# Designing a minibinder for a bacterial DUF4160 domain-containing protein

Target sequence: MSRWKRAGVIVVLYSTDHDPRHVHVFEDGKRLLKFDLESWTVMEGKLTSKARKALDGLRQEGVFDEKSKVQGD

Starting binder sequence: SSSAELREALKAIVEDFLKKNGKPPSEKAHEKFKKKVLAVLKQLVEVGDENAEEFKEFEYIMQAAEPSEGVEVARELAEFLN

Backbone model:
Amino acid sequence: MSRWKRAGVIVVLYSTDHDPRHVHVFEDGKRLLKFDLESWTVMEGKLTSKARKALDGLRQEGVFDEKSKVQGD
Amino acid sequence: SSSAELREALKAIVEDFLKKNGKPPSEKAHEKFKKKVLAVLKQLVEVGDENAEEFKEFEYIMQAAEPSEGVEVARELAEFLN
Repeated sequence: MSRWKRAGVIVVLYSTDHDPRHVHVFEDGKRLLKFDLESWTVMEGKLTSKARKALDGLRQEGVFDEKSKVQGD
Repeated sequence: SSSAELREALKAIVEDFLKKNGKPPSEKAHEKFKKKVLAVLKQLVEVGDENAEEFKEFEYIMQAAEPSEGVEVARELAEFLN
């Protein structure tokens, strides 16, 4: 399990979750959305400006590019 | 119960679960574990534990966790409580 705190949200990536590869985003004490890392779209819930900022920042940091899913070129 | 007693209770619940459920648990086992963990996390937050913010975050994560995810949360909690 990987966990990041950015811009007032928590982003969680489980190693055991099924396809598509996605994160759970928590804001204001609630899980707001599931977000598809492959298509870069909302799977469930609503994308707030805080959640968007956090996800874009994490993507730019390269934290989603790893380690078990590197072949995505 | 004191903050220290609540942390020890949480540690015991998590360690027992991990010993019994090294694989994805049944839905019933997961829900039983989730209820026990959430009850203690809420109490840790209410008593103002020095890590109340982190325990509140674990409350949110555990509330949303599915059975396969619950084992990963349990491992993260065990590591945090060490």

All structures and outcomes here are computed predictions, and none has been tested by experiment.

## Helix 4 and the target loop

Q: Binder Tyr60 rests on target Gly29, while binder Glu72 lies against target Tyr14 and hydrogen-bonds to Met1, Ser15 and Thr16. Does a variant with p.Tyr60Met and p.Glu72Ser gain or lose predicted affinity compared with the starting design?

A: It loses a great deal, and the model cannot place it reliably. Serine may be too short to keep the hydrogen bonds, though either replacement could be responsible.

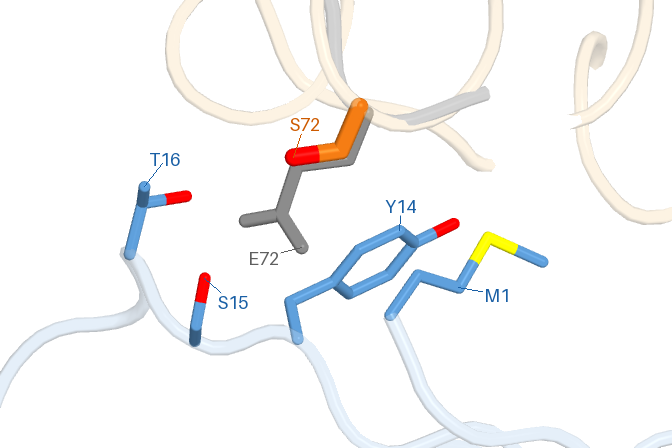
Binder p.Glu72Ser is overlaid on the earlier pose, with the old side chain gray, the new one orange, and target Met1, Tyr14, Ser15 and Thr16 blue. In every panel, a dashed line is a polar contact in that particular model; the text counts only contacts that most of the models share.

Q: Binder Glu69 touches target Tyr14, hydrogen-bonds to His24 and sits near the like-charged Asp17. Does p.Glu69Tyr improve predicted binding?

A: No, it declines. Tyrosine touches all three and hydrogen-bonds to Asp17 and His24, but binder Glu72 stops packing against target Thr16. The large ring may disturb the neighboring fit.

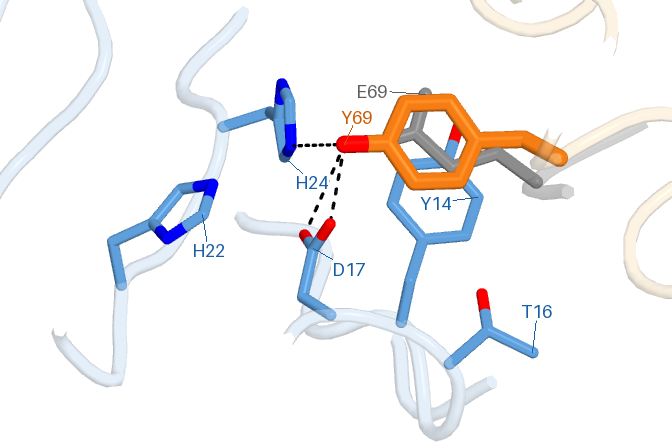
Binder p.Glu69Tyr is shown with target Tyr14, Asp17 and His24.

Q: Would p.Glu72Leu, replacing the binder's hydrogen-bond partner for target Met1, Ser15 and Thr16, be a gain or a loss?

A: A large predicted loss, with no dependable bound arrangement. Leucine's side chain cannot form hydrogen bonds, so this single replacement suggests that the polar contacts matter.

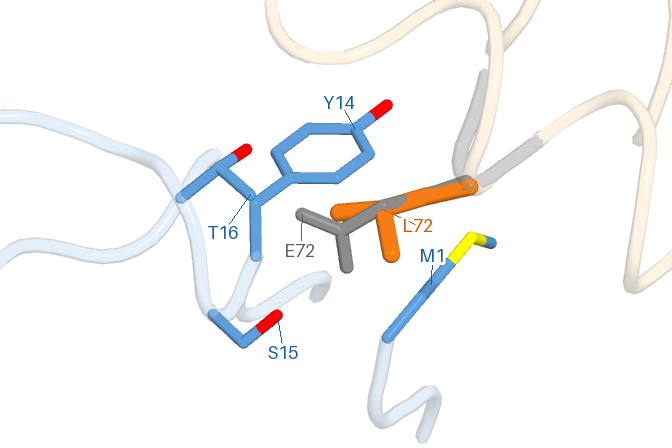
Binder p.Glu72Leu is overlaid on the earlier pose beside target Met1, Tyr14, Ser15 and Thr16.

Q: Binder Glu69 contacts target Tyr14 and His24, and binder Glu76 touches target Met1 and forms a salt bridge with Arg3. How would binding shift with p.Glu69Arg and p.Glu76Ala?

A: It is predicted to weaken. Arginine keeps target Tyr14 and hydrogen-bonds to Thr16, while alanine keeps only Met1. The bridge from binder Glu57 to target Lys5 also disappears, so lost charge pairing may contribute.

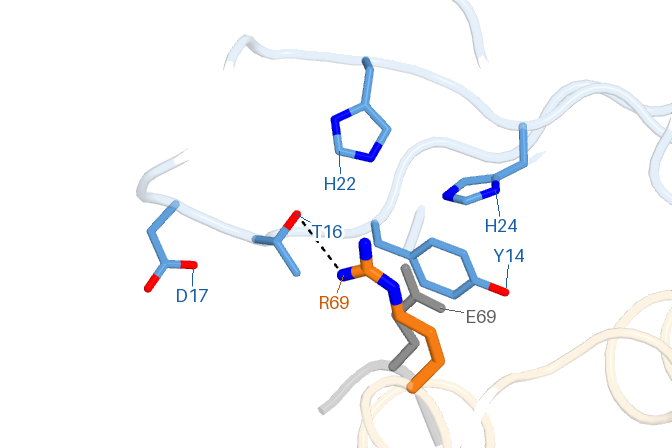
Binder p.Glu69Arg is shown with target Tyr14, Thr16 and Asp17.

## Helices 3 and 4 across the strands and loop

Q: Binder Glu57 forms salt bridges with target Arg3 and Lys5 and touches Ile10, while binder Glu69 hydrogen-bonds to target His24. Would you expect p.Glu57Ile with p.Glu69Asp to loosen the binder's hold?

A: Yes, the predicted hold loosens greatly, and no reliable complex emerges. Isoleucine cannot form salt bridges, and aspartate keeps a negative charge near target Asp17 with less reach. Either could matter.

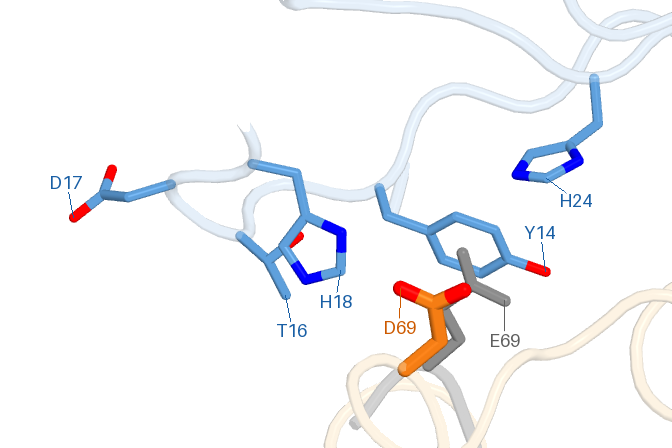
Binder p.Glu69Asp is shown with target Tyr14, Asp17 and His24.

Q: Binder Glu69 hydrogen-bonds to target His24, and binder Glu72 to target Met1, Ser15 and Thr16. Does combining p.Glu69Lys and p.Glu72Gln gain or lose affinity?

A: Predicted affinity falls sharply, and the binder's placement becomes uncertain. Glutamine keeps glutamate's length without its charge, which may be costly, but the lysine's effect cannot be separated out.

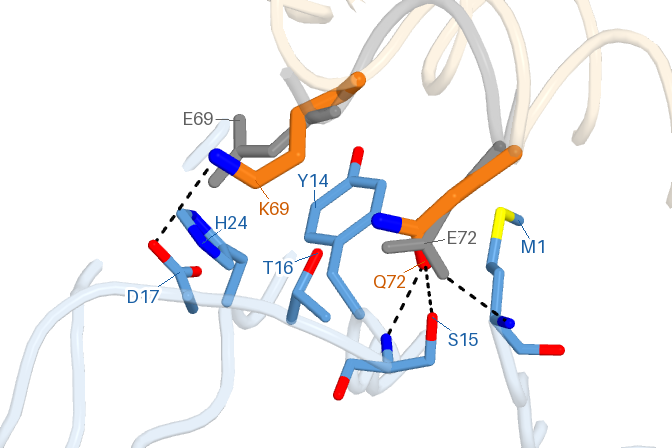
Binder p.Glu72Gln and p.Glu69Lys are shown with target Met1, Ser15, Thr16, Asp17 and His24.

Q: Binder Tyr60 touches target Gly29, and binder Glu69 meets target Tyr14 and His24. Do p.Tyr60Phe and p.Glu69Ile together improve binding?

A: No, predicted binding declines steeply, leaving no trustworthy contacts to inspect. Both replacements remove polar groups, and isoleucine may be poorly suited to the surroundings of target Asp17.

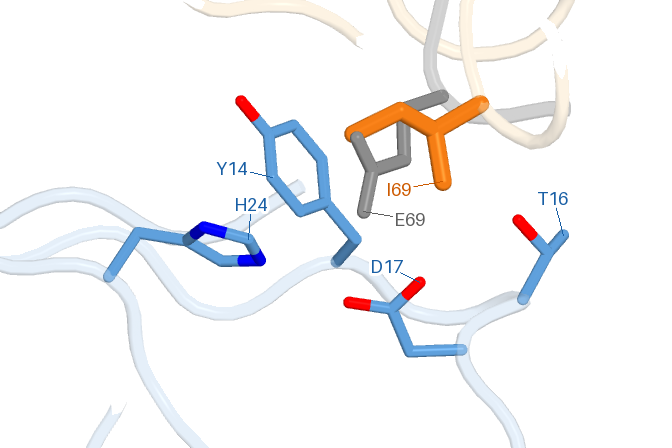
Binder p.Glu69Ile is shown with target Tyr14, Asp17 and His24.

Q: Binder Ser68 only grazes target Thr16, while binder Glu69 contacts target Tyr14 and His24 near Asp17. Would p.Ser68His with p.Glu69His be a gain or a loss?

A: A predicted gain, and both are carried forward. Binder His68 rests on target Thr16 with a backbone hydrogen bond, binder His69 touches target Tyr14 and Asp17, and both histidines hydrogen-bond to Asp17. Exchanging charge repulsion for hydrogen bonds plausibly helps, though this step isolates neither replacement.

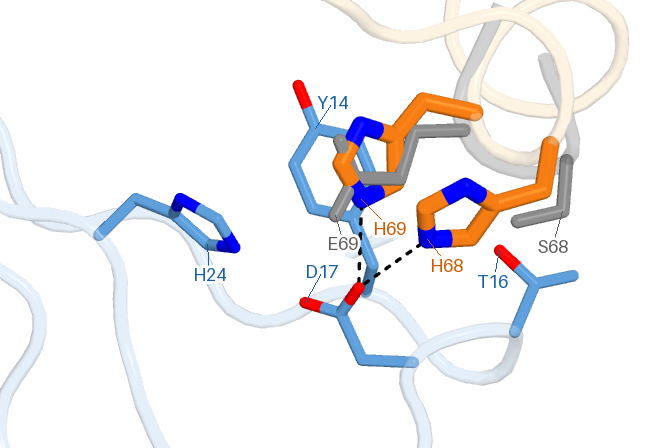
Binder p.Glu69His and p.Ser68His are shown with target Tyr14, Thr16 and Asp17.

Q: Binder Glu57 pairs with target Arg3 and Lys5, and binder Glu72 hydrogen-bonds to target Met1, Ser15 and Thr16. How would binding shift if the best design so far took on p.Glu57Asp and p.Glu72Asp?

A: It is predicted to strengthen, and both are kept. Binder Asp57 retains the bridge to target Lys5 but not Arg3. Binder Asp72 hydrogen-bonds to target Ser15 and the backbone of Ser15 and Thr16. The contacts do not explain the gain, although shorter acids may give up less flexibility on binding.

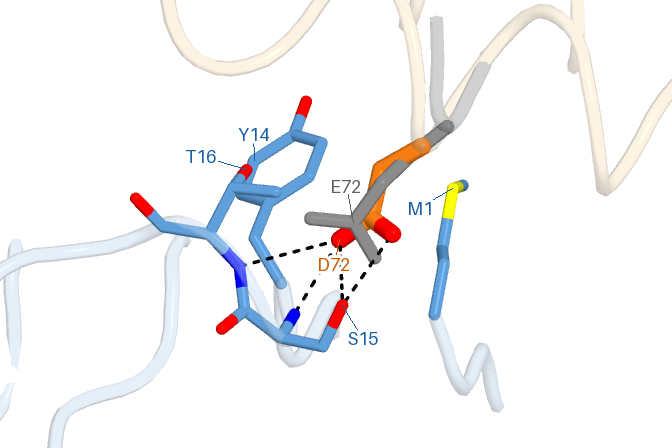
Binder p.Glu72Asp is shown with target Met1, Tyr14, Ser15 and Thr16.

Q: Binder Glu53 and Asp57 both form salt bridges with target Lys5. Would you expect p.Glu53Gln with p.Asp57Gln to loosen the hold?

A: Yes, the modelled hold loosens. Binder Gln53 makes no lasting contact, and Gln57 touches only target Ile10. Target Lys5 seems to favor a negative partner.

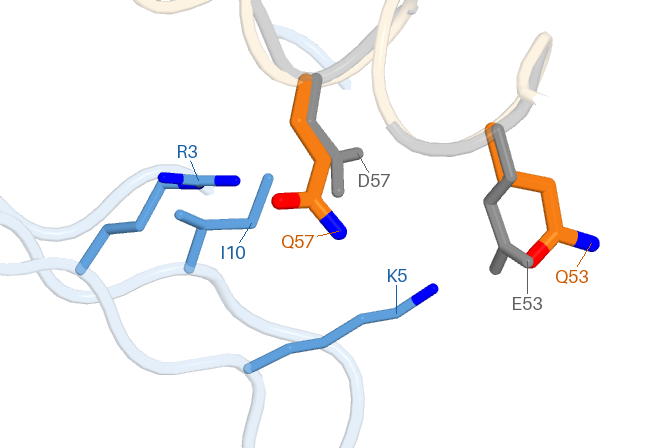
Binder p.Asp57Gln and p.Glu53Gln are shown with target Arg3, Lys5 and Ile10.

Q: Binder His69 touches target Tyr14 and hydrogen-bonds to Asp17. Does p.His69Leu gain or lose affinity compared with the best design so far?

A: It loses much predicted affinity, and the model finds no convincing placement. Leucine probably leaves the charged target Asp17 facing a nonpolar group in place of a hydrogen-bond partner.

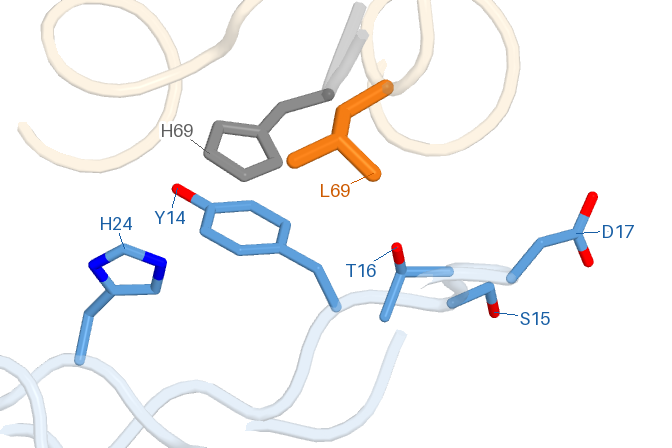
Binder p.His69Leu is shown with target Tyr14, Asp17 and His24.

Q: Binder Ile61 sits against target Met1 and Val12, while binder Val73 brushes target Met1 and Tyr14. Do p.Ile61Leu and p.Val73Ile improve binding?

A: No, predicted binding declines. The leucine touches target Val12 and Phe26 but leaves Met1, and the new isoleucine reaches Tyr14. Binder Asp57 also stops packing against target Lys5, so these modest changes of shape may alter how the helices sit.

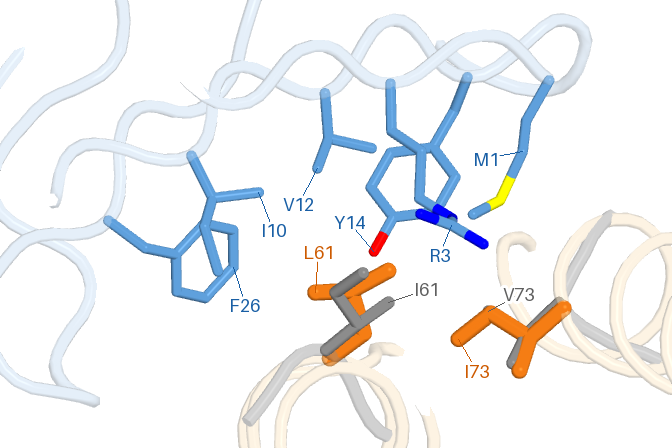
Binder p.Ile61Leu and p.Val73Ile are shown with target Met1, Val12, Tyr14 and Phe26.

## Around the target's amino terminus

Q: Binder Lys56 has no persistent contact with the target. Would p.Lys56Arg be a gain or a loss?

A: A predicted gain, and it is carried forward. Arginine makes no persistent contact either. Elsewhere, binder Glu76 gains packing against target Arg3, and binder Asp72 loses packing against target Thr16. These shifts do not clearly explain the result.

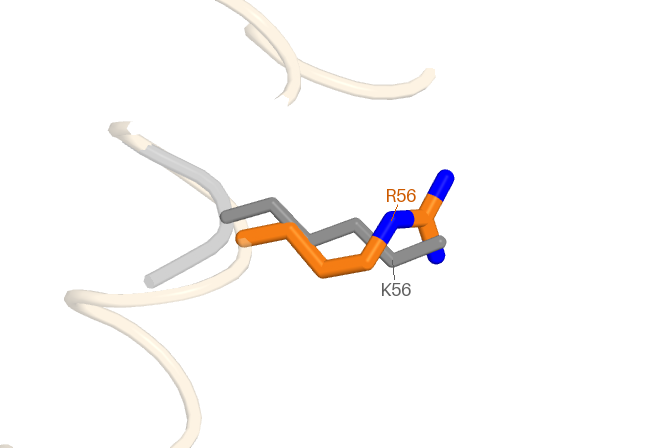
Binder p.Lys56Arg is shown with no target residue close enough to draw.

Q: Binder Ala64 touches target Phe26, and binder Glu76 touches target Met1 and forms a salt bridge with Arg3. How would binding shift with p.Ala64Leu and p.Glu76Phe?

A: It is predicted to weaken greatly. Leucine adds contact with target Arg31, and phenylalanine still touches Met1 and Arg3. However, Arg3 loses its bridges to binder positions 54 and 76, which a new one from Asp57 may not offset. The bulkier leucine could also contribute.

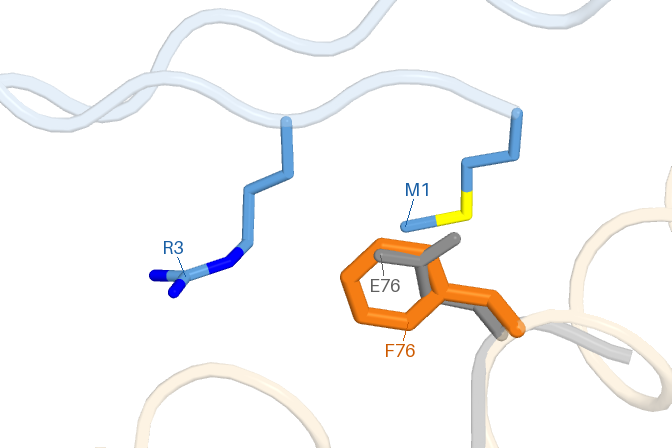
Binder p.Glu76Phe is shown with target Met1 and Arg3.

Q: Binder Asp72 touches target Met1 and Tyr14 and hydrogen-bonds to Ser15 and Thr16. Would you expect p.Asp72Val to loosen the hold?

A: Yes, the predicted hold loosens greatly. Valine keeps the contacts with target Met1 and Tyr14 but none of the hydrogen bonds, suggesting that packing alone is insufficient here.

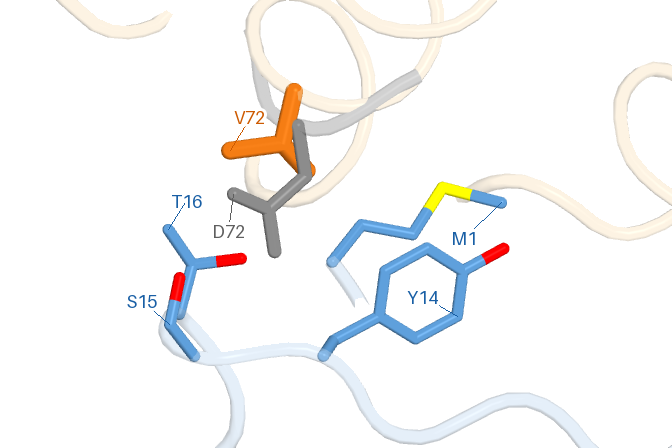
Binder p.Asp72Val is shown with target Met1, Tyr14, Ser15 and Thr16.

Q: Binder Ala65 skims target Tyr14, while binder Asp72 hydrogen-bonds to target Ser15 and Thr16. Does combining p.Ala65Val and p.Asp72Ser gain or lose affinity?

A: Predicted affinity drops steeply. Valine still only skims target Tyr14, and serine touches Tyr14 alone. Binder His68 also loses its hydrogen bonds to target Thr16 and Asp17. A small hydroxyl seems a poor substitute for the acid, though serine is not tested alone.

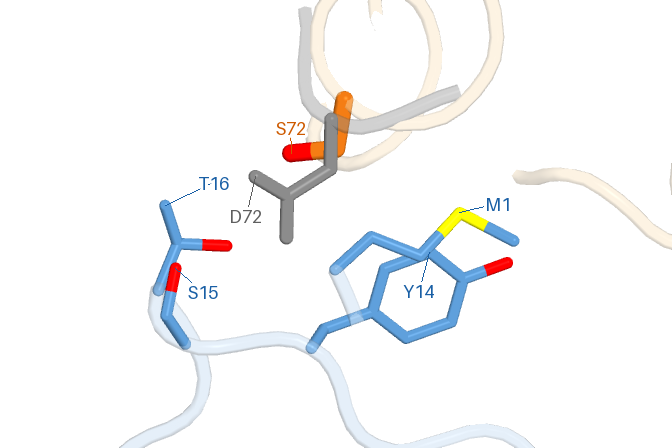
Binder p.Asp72Ser is shown with target Met1, Tyr14, Ser15 and Thr16.

Q: Binder Asp57 pairs with target Lys5 and touches Ile10, and binder Phe58 lies against target Arg3. Do p.Asp57Val and p.Phe58Tyr improve binding?

A: No, computed binding declines sharply. Valine touches target Arg3 and Ile10 but not Lys5, and tyrosine scarcely reaches Arg3. Binder Glu76 also loses its bridge to target Arg3. Disrupted charge pairing on this strand is a likely cause.

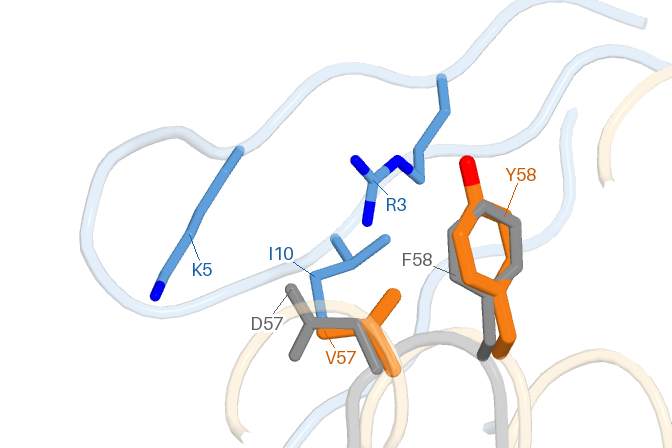
Binder p.Asp57Val and p.Phe58Tyr are shown with target Arg3, Lys5 and Ile10.

## Beside target Asp17

Q: Binder His69 rests on target Tyr14 and Asp17 and hydrogen-bonds to the latter. Would p.His69Asn be a gain or a loss?

A: Neither one: predicted binding is about the same, and histidine stays. Asparagine touches target Tyr14 and hydrogen-bonds to Thr16 and Asp17, suggesting that another compact hydrogen-bond donor can serve here.

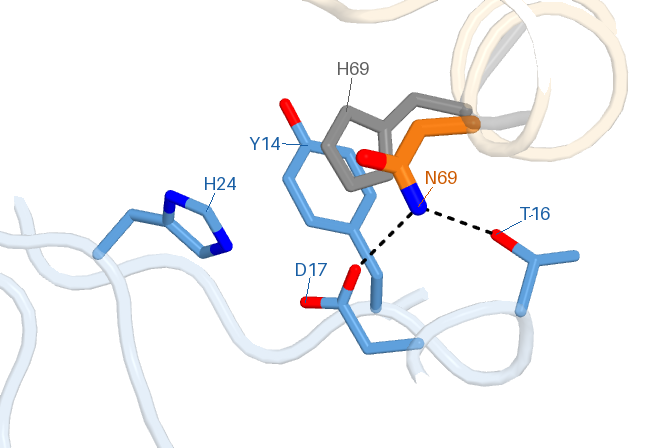
Binder p.His69Asn is shown with target Tyr14, Thr16 and Asp17.

Q: Binder His68 makes a backbone hydrogen bond to target Thr16, hydrogen-bonds to Asp17 and touches His18. How would binding shift with p.His68Leu?

A: It is not predicted to shift appreciably, so histidine stays. Leucine keeps the backbone bond and lies against target Thr16, Asp17 and His18. The lost hydrogen bond may be dispensable, or the added packing may compensate.

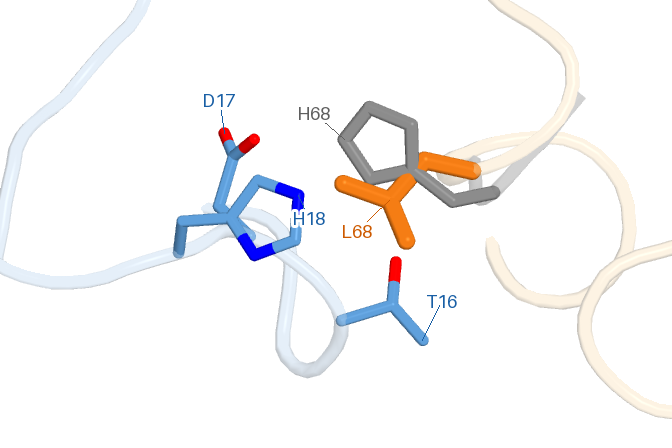
Binder p.His68Leu is shown with target Thr16, Asp17 and His18.

## What the whole interface asks of a binder

The best design overall carries p.Lys56Arg, p.Glu57Asp, p.Ser68His, p.Glu69His and p.Glu72Asp. It is predicted to bind far better than the starting design, with a confidently modelled interface.

Final binder sequence: SSSAELREALKAIVEDFLKKNGKPPSEKAHEKFKKKVLAVLKQLVEVGDENAEEFRDFEYIMQAAEPHHGVDVARELAEFLN

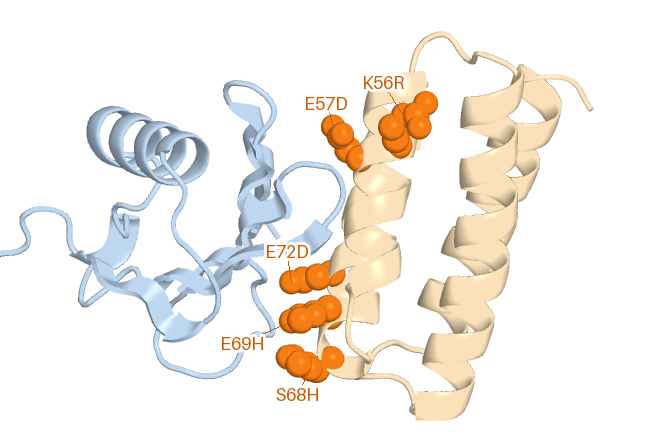
The final complex shows the target in pale blue and the binder in pale orange, with side chains that differ from the start as orange spheres.

At the target loop from Tyr14 to His18, the predictions favor an acid at binder position 72 that hydrogen-bonds to target Ser15 and Thr16. At binder position 69 they favor histidine or asparagine facing target Asp17. Size probably matters too, since tyrosine bonds to Asp17 yet fares worse than glutamate. Binder position 68 is more tolerant, accepting histidine or leucine with its backbone bond intact.

Along the target strands, the predictions favor acids at binder positions 54, 57 and 76, opposite target Arg3 and Lys5, although the evidence comes from modelled contacts and paired replacements. Binder Phe58, Tyr60, Ile61 and Ala64 supply packing against target Met1, Arg3, Val12, Phe26 and Gly29, and no variant altering them fares better. Arginine is favored over lysine at binder position 56 for reasons that remain unclear.

The predictions argue most directly against aliphatic side chains at binder positions 69 and 72, and more tentatively against removing the negative charges that face target Arg3 and Lys5.